The target is the cyanophage baseplate Pam3 plug gp18 domain-containing protein from Fusobacteriaceae, possibly just one domain of it: MLLTKIKLNKRLIPSKIELIIQDEIFYLGFTYNLYDERVYIDLYDKNDNLLQGQEPVILSMPLWSRFQFDVAGNIKKGFPKALIIPNFADSSRVDNINFSNISDVELYIQELVLNE

The starting design is an 89-residue minibinder: MSKAEKMLEELENLDLEGYTEDEKALIEILKMVARSMEEFIEDFENADDEEQAELAKMFKAVRKALKRQFDSNFPDSEKMQKLKRIILN

The two are predicted to dock like this:
């Protein structure tokens, strides 16, 4: 229920992993863009429908948060009921996240309260 | 000093004695959010006003969601009141 971590691995790119958040199934698809050297995540629902595509993995930036919340701070239907934040396991590192260092990155998952 | 810089500084200087492990985990999430606010404000200095305003609204929504997590799952103590003050403006 509280903080969970998922270690990323460059050997899994391109790949798709299953994520279960508050009894809902999501899939995360990881891809790499050769030209900007960034790793991107696509979010899928349990039926493999794309919910939000091509979110860049940016240090400390909560994934999809521009689309995940309404103006009152409620989670929009179809998005995970959690904050998912990429960060280096070594918190002193401030490098840009890219393919070469993605194996040092974890997704920090903080489940959020249902129904404000 | 920006609001994000003040928030990060206060969180980094926070005495962790007396917080539970669950509370410490939440503090780490708050540090990550504060760091991202600071980085994106600096990186977006060339962004137009509409993009900056949208990002500010996004971080405000994230902070509101985290405050609801606080209010629902953690007892209201002097240490938690201090933490809430740091996040709320």
């Amino acid at each position: 229920m509280l903080l969970t971590k998922i270690k990323l691995n460059k050997r899994l790119i391109p790949s798709k992993i299953e994520l279960i958040i508050q009894d809902e199934i999501f899939y995360l698809g990881f891809t790499y863009n050769l030209y900007d050297e960034r790793v991107y995540i696509d979010l899928y629902d349990k039926n493999d429908n794309l919910l939000q595509g091509q979110e860049p993995v940016i240090l400390s930036m909560p994934l999809w948060s521009r689309f995940q919340f309404d103006v009152a701070g409620n989670i929009k239907k179809g998005f995970p009921k959690a904050l998912i934040i990429p960060n280096f396991a070594d918190s002193s590192r401030v490098d840009n996240i890219n393919f070469s260092n993605i194996s040092d990155v974890e997704l920090y998952i903080q489940e959020l309260v249902l129904n404000e | 000093m920006s609001k994000a810089e003040k928030m990060l500084e206060e969180l980094e200087n926070l005495d962790l004695e007396g917080y539970t492990e669950d509370e410490k985990a939440l503090i780490e999430i708050l540090k990550m959010v504060a760091r991202s606010m600071e980085e994106f404000i600096e990186d977006f200095e060339n962004a137009d006003d509409e993009e900056q305003a949208e990002l500010a609204k996004m971080f405000k929504a994230v902070r509101k969601a985290l405050k609801r997590q606080f209010d629902s799952n953690f007892p209201d103590s002097e240490k938690m009141q201090k933490l809430k003050r740091i996040i709320l403006n």

The binder lays helices 2 and 3 across the target's strands and neighbouring loops. Helix 2 sets I29 and M32 against target I85, and F40 against target I58 and M61. Helix 3 places V62 by target F69 and L83, while the binder's R68 and Q69 hydrogen-bond to exposed target backbone. All the structures and binding effects described here come from computer prediction, with no laboratory measurement behind them. Each candidate is built from the best design so far, the parent sequence, and compared with it.

The first candidate is A25G/S36G/E39R/V62I, and its predicted affinity is higher than that of the starting design. I62 keeps valine's contacts with target F69 and L83, and with an extra carbon also reaches target P62. R39 lies against target L59, which glutamate only grazed, and hydrogen-bonds to the backbone of target V94. The glycines give up packing, and G36 loses a hydrogen bond to target S60. The gains presumably outweigh these losses, though no single edit can take the credit. All four enter the parent sequence.

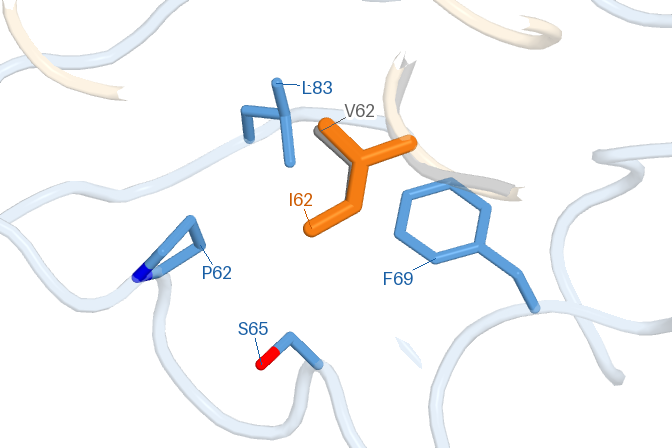
V62I beside target P62, S65, F69 and L83, with the old side chain in gray, the new one in orange and target residues in blue. These views use one predicted model apiece and draw its polar contacts as dashes; the description keeps to bonds found in a majority of the models.

I29A/E51D/I62D is predicted to be very harmful to binding. The binder can no longer be placed reliably, so only the old contacts offer clues. Alanine shortens a side chain that covered target L3, I85 and Q110, and D62 brings a charge to a greasy patch. Either seems a likelier cause than E51D, which lies at the fringe near target R66.

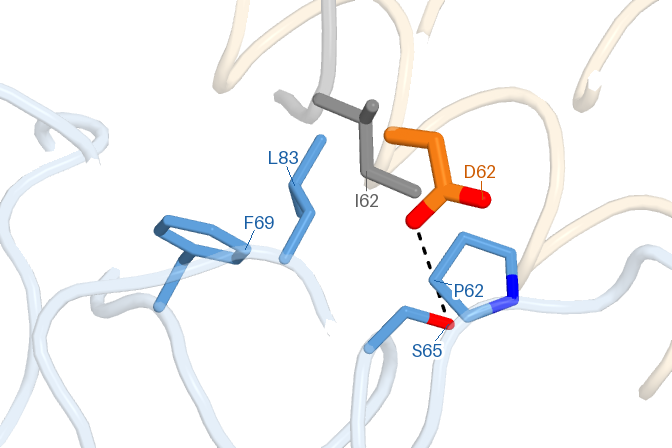
I62D with target P62, S65, F69 and L83.

Carrying V33D, the binder is severely impaired in predicted binding, and no dependable complex emerges. V33 only brushes target I85, but a lightly touching residue can still matter. Aspartate is probably costly to shield from water beside this hydrophobic strand, or it may disturb the binder's own packing.

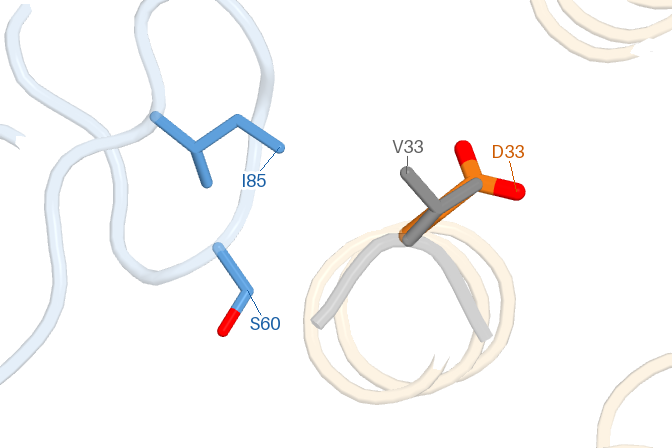
V33D near target S60 and I85.

With R35Q, the modelled complex strengthens. Arginine only skimmed target S60, and glutamine is similarly light on target S60 and N87, so local contacts explain little. Elsewhere, binder F40, F59 and A65 settle against target I58, P62 and G73 respectively, which suggests a small change in seating. Q35 is carried forward.

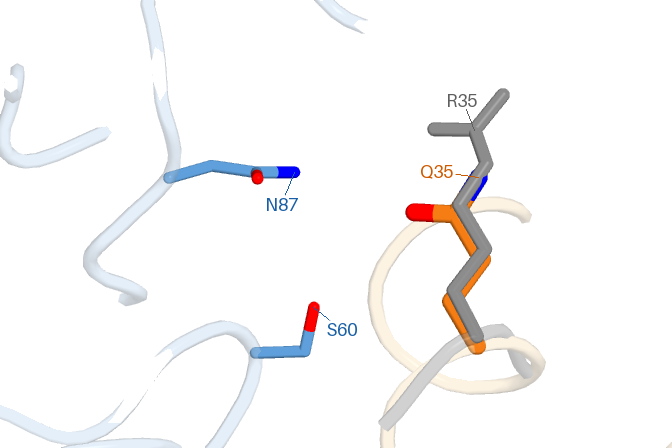
R35Q beside target S60 and N87.

The A61I candidate's computed affinity is far lower than the parent sequence's. Alanine rested on target V71, whereas isoleucine meets target F69. Meanwhile binder F59 and I62 both lose target P62, and binder F40 loses target I58. A side chain that branches so close to the helix may lever the neighbouring surface away.

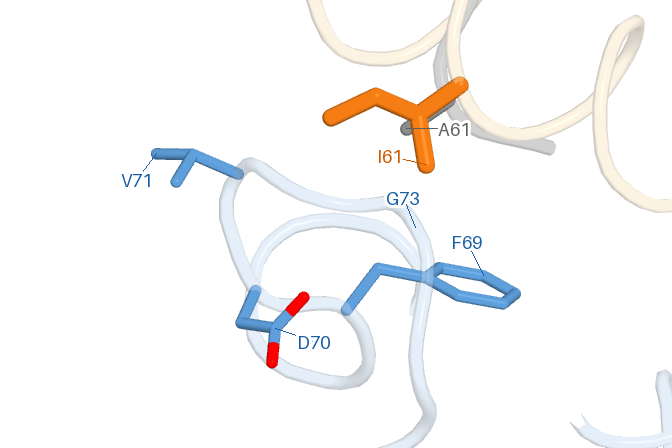
A61I among target F69, D70, V71 and G73.

For binding, E28N/M58E/Q69R/N73K is expected to be harmful. N28 lets go of target L3, and E58 hydrogen-bonds to target S65 but gives up target M61. R69 retains the backbone bond to target E111 while losing the one to target V113, and K73 drops asparagine's contacts with target M1, V113 and N115. With losses at every edited position, the blame cannot be narrowed down.

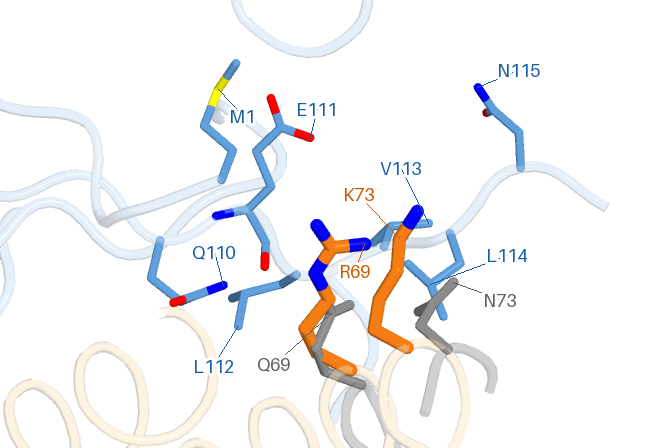
Q69R and N73K with target M1 and the stretch from Q110 to N115.

Carrying A65N, the binder is predicted to bind less well. Asparagine stays against target F69 and adds a hydrogen bond to the backbone of target G73. However, binder Q69 loses its bond to target E111, and binder F59 leaves target P62. A new hydrogen bond may not repay the cost of stripping water from a polar group and shifting its neighbours.

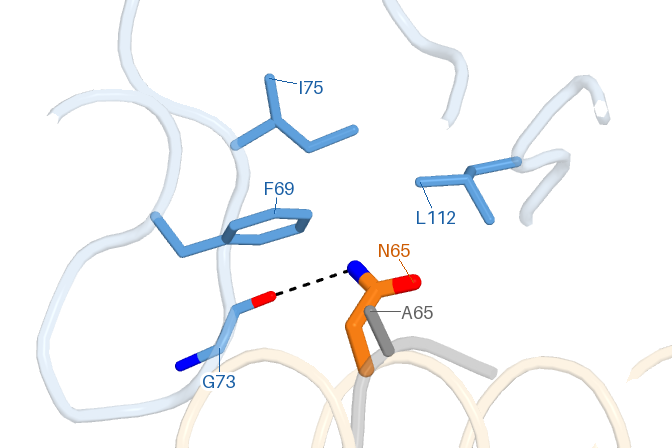
A65N beside target F69, G73, I75 and L112.

Owing to D22Y/I29W/I62F/R68I, the predicted complex weakens sharply, leaving no trustworthy arrangement to inspect. I29 and I62 were already fitted against the target, at I85 and L83 among others, so large rings could crowd both sites. I68 also cannot make arginine's side-chain hydrogen bonds to target A72 and N74, and Y22 alters the contact with target M1.

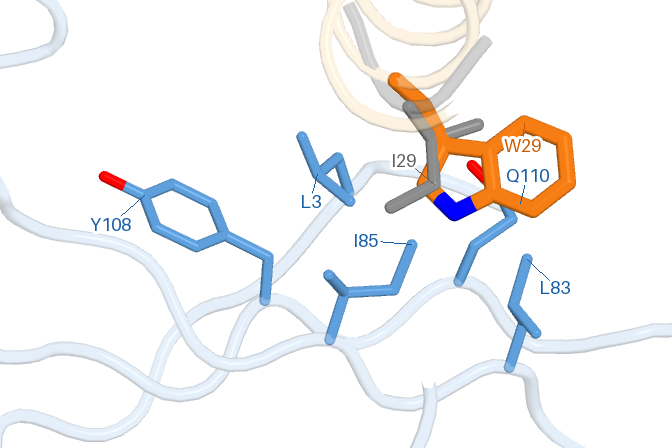
I29W, laid onto the parent sequence's pose, with target L3, L83, I85, Y108 and Q110.

For E54A/M58Q/I62T, predicted affinity is far below that of the parent sequence. T62 holds target L83 but loses target P62 and F69. Q58 gains a hydrogen bond to target S65 while surrendering packing against target M61 and R66. Since E54 had little contact to lose, the likely problem is the exchange of hydrophobic side chains for polar ones in mid-interface.

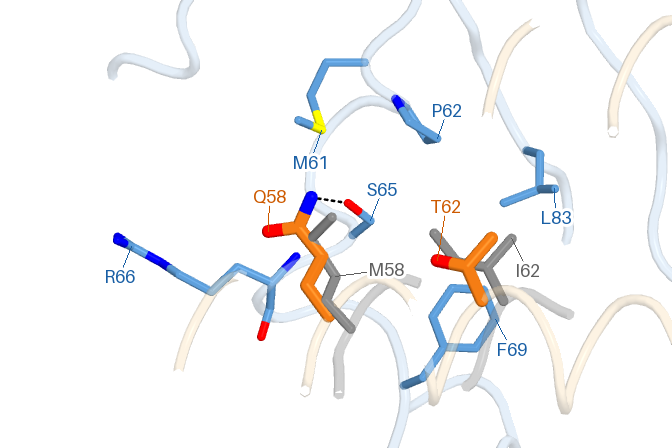
M58Q and I62T with target M61, P62, S65, R66, F69 and L83.

L26V does great harm to modelled binding. Leucine lay against target Q110, which the shorter valine hardly reaches, and farther away the binder loses packing on target I58 and P62. Reach may matter here, as may valine's poorer fit to a helix.

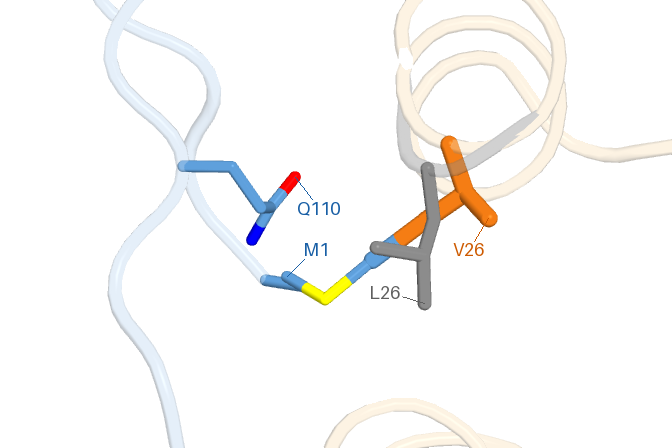
L26V near target M1 and Q110.

With E21L/V33S/M58L/F59Y, the binder is greatly impaired in predicted binding, and its position on the target becomes uncertain. M58 had covered target M61, S65 and R66, F59 had met target P62, and E21 had only grazed target L2. Serine at 33 recalls the polar V33D edit, but any of these changes could contribute.

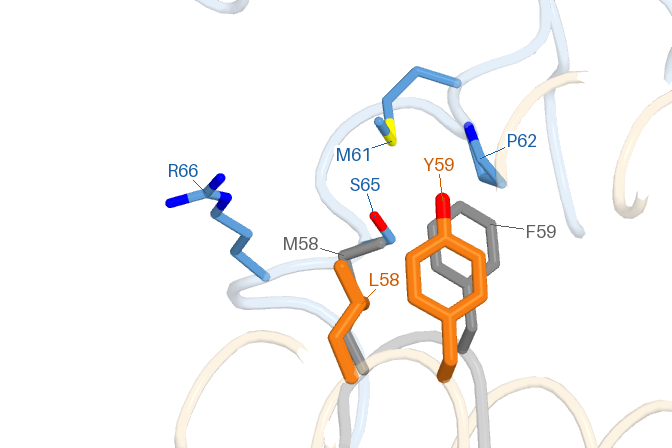
M58L and F59Y beside target M61, P62, S65 and R66.

E28I/M32L/R68K strengthens the computed complex. I28 keeps the contact with target L3 and adds target Y108, while L32 holds target I85 and Y108 and adds target N87. K68 reproduces arginine's hydrogen bonds to target A72 and N74. Fuller hydrophobic cover around target Y108 is a plausible explanation, although the edits are not tested separately. All three join the parent sequence.

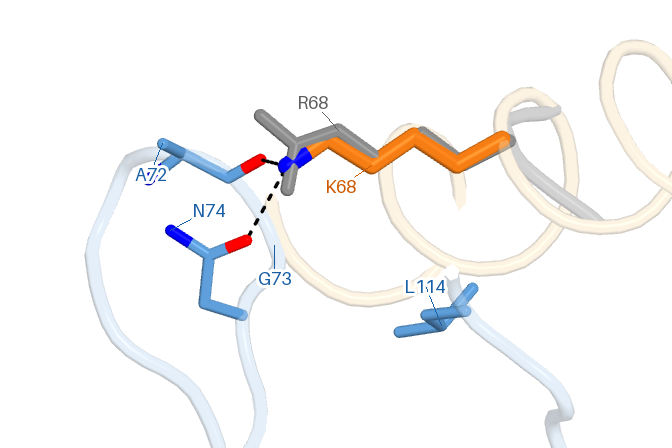
R68K with target A72, G73, N74 and L114.

The Q35V/G36H/A61L candidate has much lower predicted affinity than the parent sequence, and no convincing docked structure. G36 sat just off target S60, and A61 just off the target loop around F69, so larger side chains may obstruct a close approach. That would agree with A61I, though the loss of glutamine at 35 could also matter.

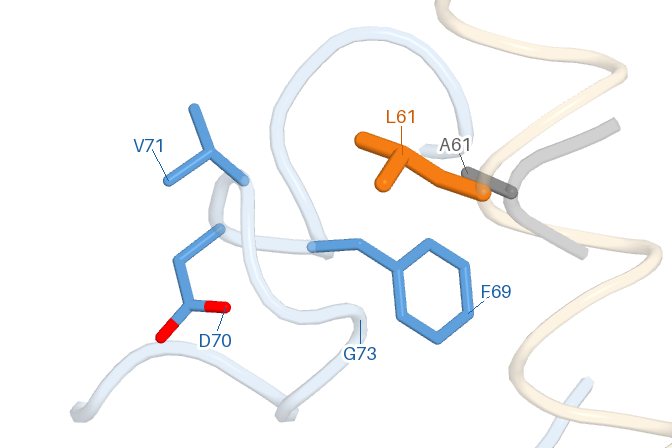
A61L among target F69, D70, V71 and G73.

D22E/E38A/Q69L is predicted to benefit binding. L69 gives up glutamine's backbone hydrogen bonds to target E111 and V113, and lies against target Q110 as well as L112. Binder I29 also picks up target L3. E22 stays bonded to target M1 but releases target L2, and position 38 has no lasting contact before or after. Nonpolar packing can apparently stand in for the hydrogen bonds at 69, and all three new residues suit a helix. The set is carried forward.

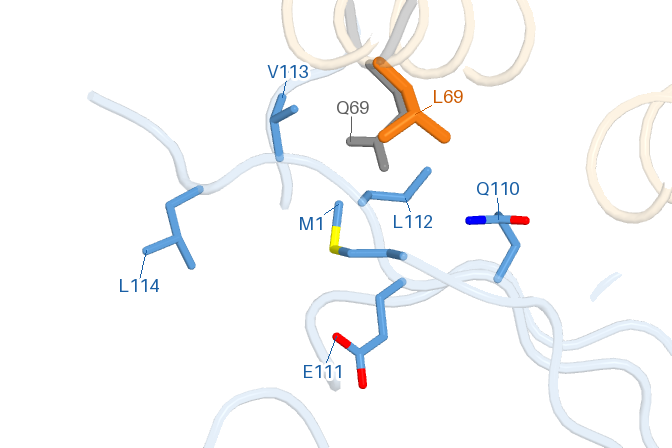
Q69L with target M1 and the stretch from Q110 to L114.

Carrying Q35N, the binder is essentially unchanged in predicted binding. In the current parent sequence Q35 hydrogen-bonds to target S60, and the shorter asparagine only skims it. That bond seems to contribute little, and glutamine stays.

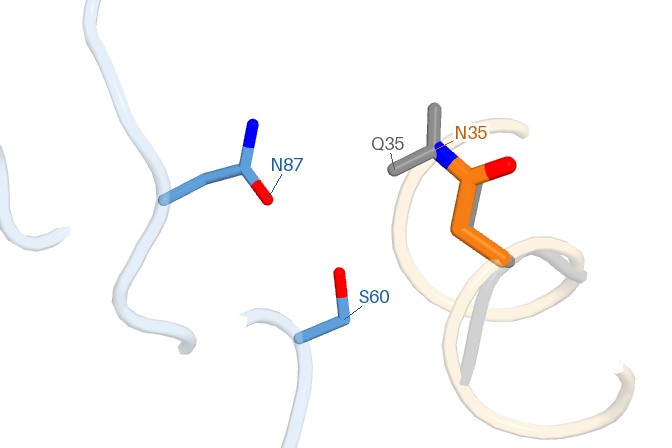
Q35N beside target S60 and N87.

Owing to M58N/L69H/E78P, the modelled complex weakens. H69 restores the backbone bonds to target E111 and V113 and also bonds to target Q110. Yet N58 loses target S65, binder I62 loses target P62, and both I62 and L66 come off target L83. The polar gains apparently fail to cover the lost packing. P78 makes no stable target contact but could disturb helix 4.

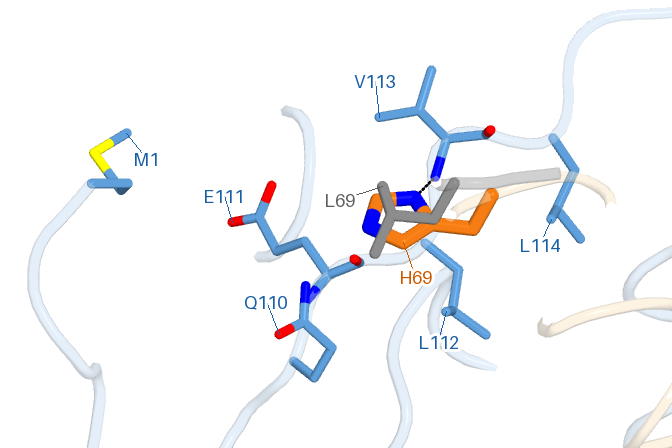
L69H with target M1 and residues Q110 through L114.

The computed affinity of L55Y/A65E/N73W is lower than the parent sequence's. The new rings add packing, Y55 with target R66 and W73 with target M1, but binder E22 loses its hold on M1. E65 trades target G73 for L112, and binder K64 loses its backbone bond to target V71. A charge beside target F69 is one suspect, in keeping with A65N.

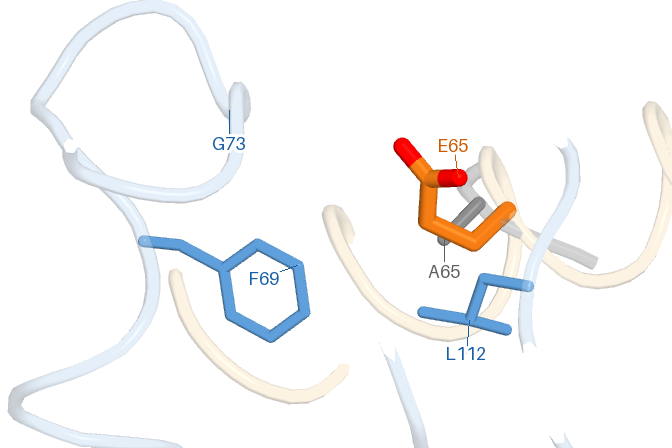
A65E near target F69, G73 and L112.

R39H/A61Y/A65N is harmful to predicted binding. H39 still rests on target L59. Y61 packs along the target loop and bonds to the backbone of target V71, while N65 bonds to that of target G73. In exchange, binder K64 and K68 lose their backbone bonds to target V71 and A72. The loop can evidently accommodate a ring, but the new contacts seem to displace existing ones, and A65N was already unfavorable alone.

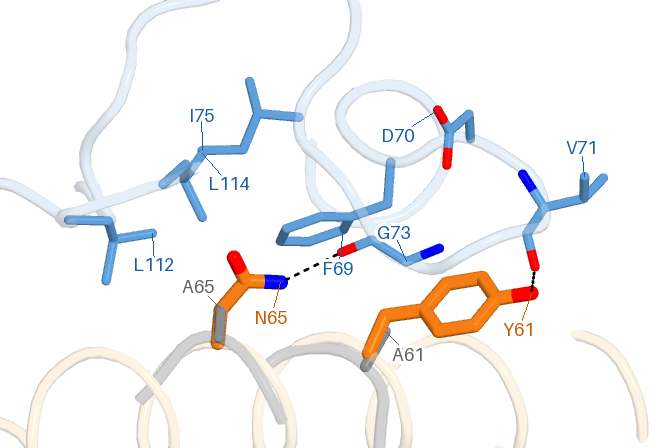
A61Y and A65N with target F69, D70, V71, G73, I75, L112 and L114.

The best design overall is D22E/A25G/E28I/M32L/R35Q/S36G/E38A/E39R/V62I/R68K/Q69L, which has a confidently modelled interface and is predicted to bind far better than the start: MSKAEKMLEELENLDLEGYTEEEKGLIIILKLVAQGMARFIEDFENADDEEQAELAKMFKAIRKALKKLFDSNFPDSEKMQKLKRIILN

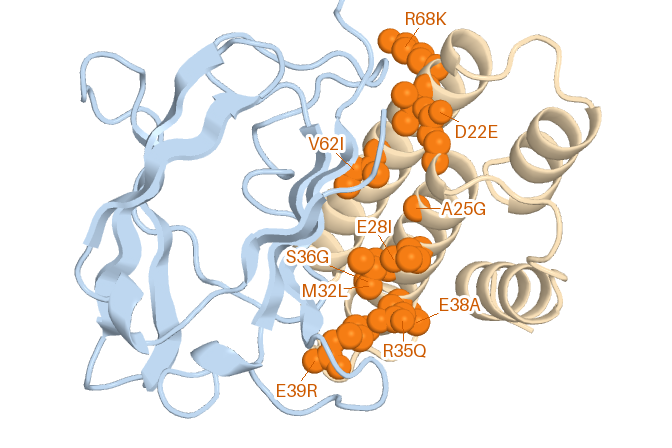
The final complex, with the target in pale blue, the binder in pale orange and side chains that differ from the start as orange spheres.

Against this target, the predictions favor a broad face of medium-sized hydrophobic side chains. On binder helix 2, L26, I28, I29 and L32 cover target L3, I85, Y108 and Q110, while F40 meets target I58 and M61. On helix 3, I62 spans target P62, F69 and L83, flanked by binder M58, F59 and L66, with L69 against target Q110 and L112. Long polar side chains suit the rim, where binder E22 bonds to target M1, and binder K64 and K68 bond to the target loop from V71 to N74.

The clearest predicted preferences come from single edits to the binder: keep leucine at 26, valine at 33 and alanine at 61 and 65, and use a neutral amide rather than arginine at 35. Combined edits argue more tentatively against polar or aromatic residues at 62, polar ones at 58, and large size changes at 29. Above all, the predictions discourage adding hydrogen bonds at the expense of the hydrophobic packing around target P62 and L83.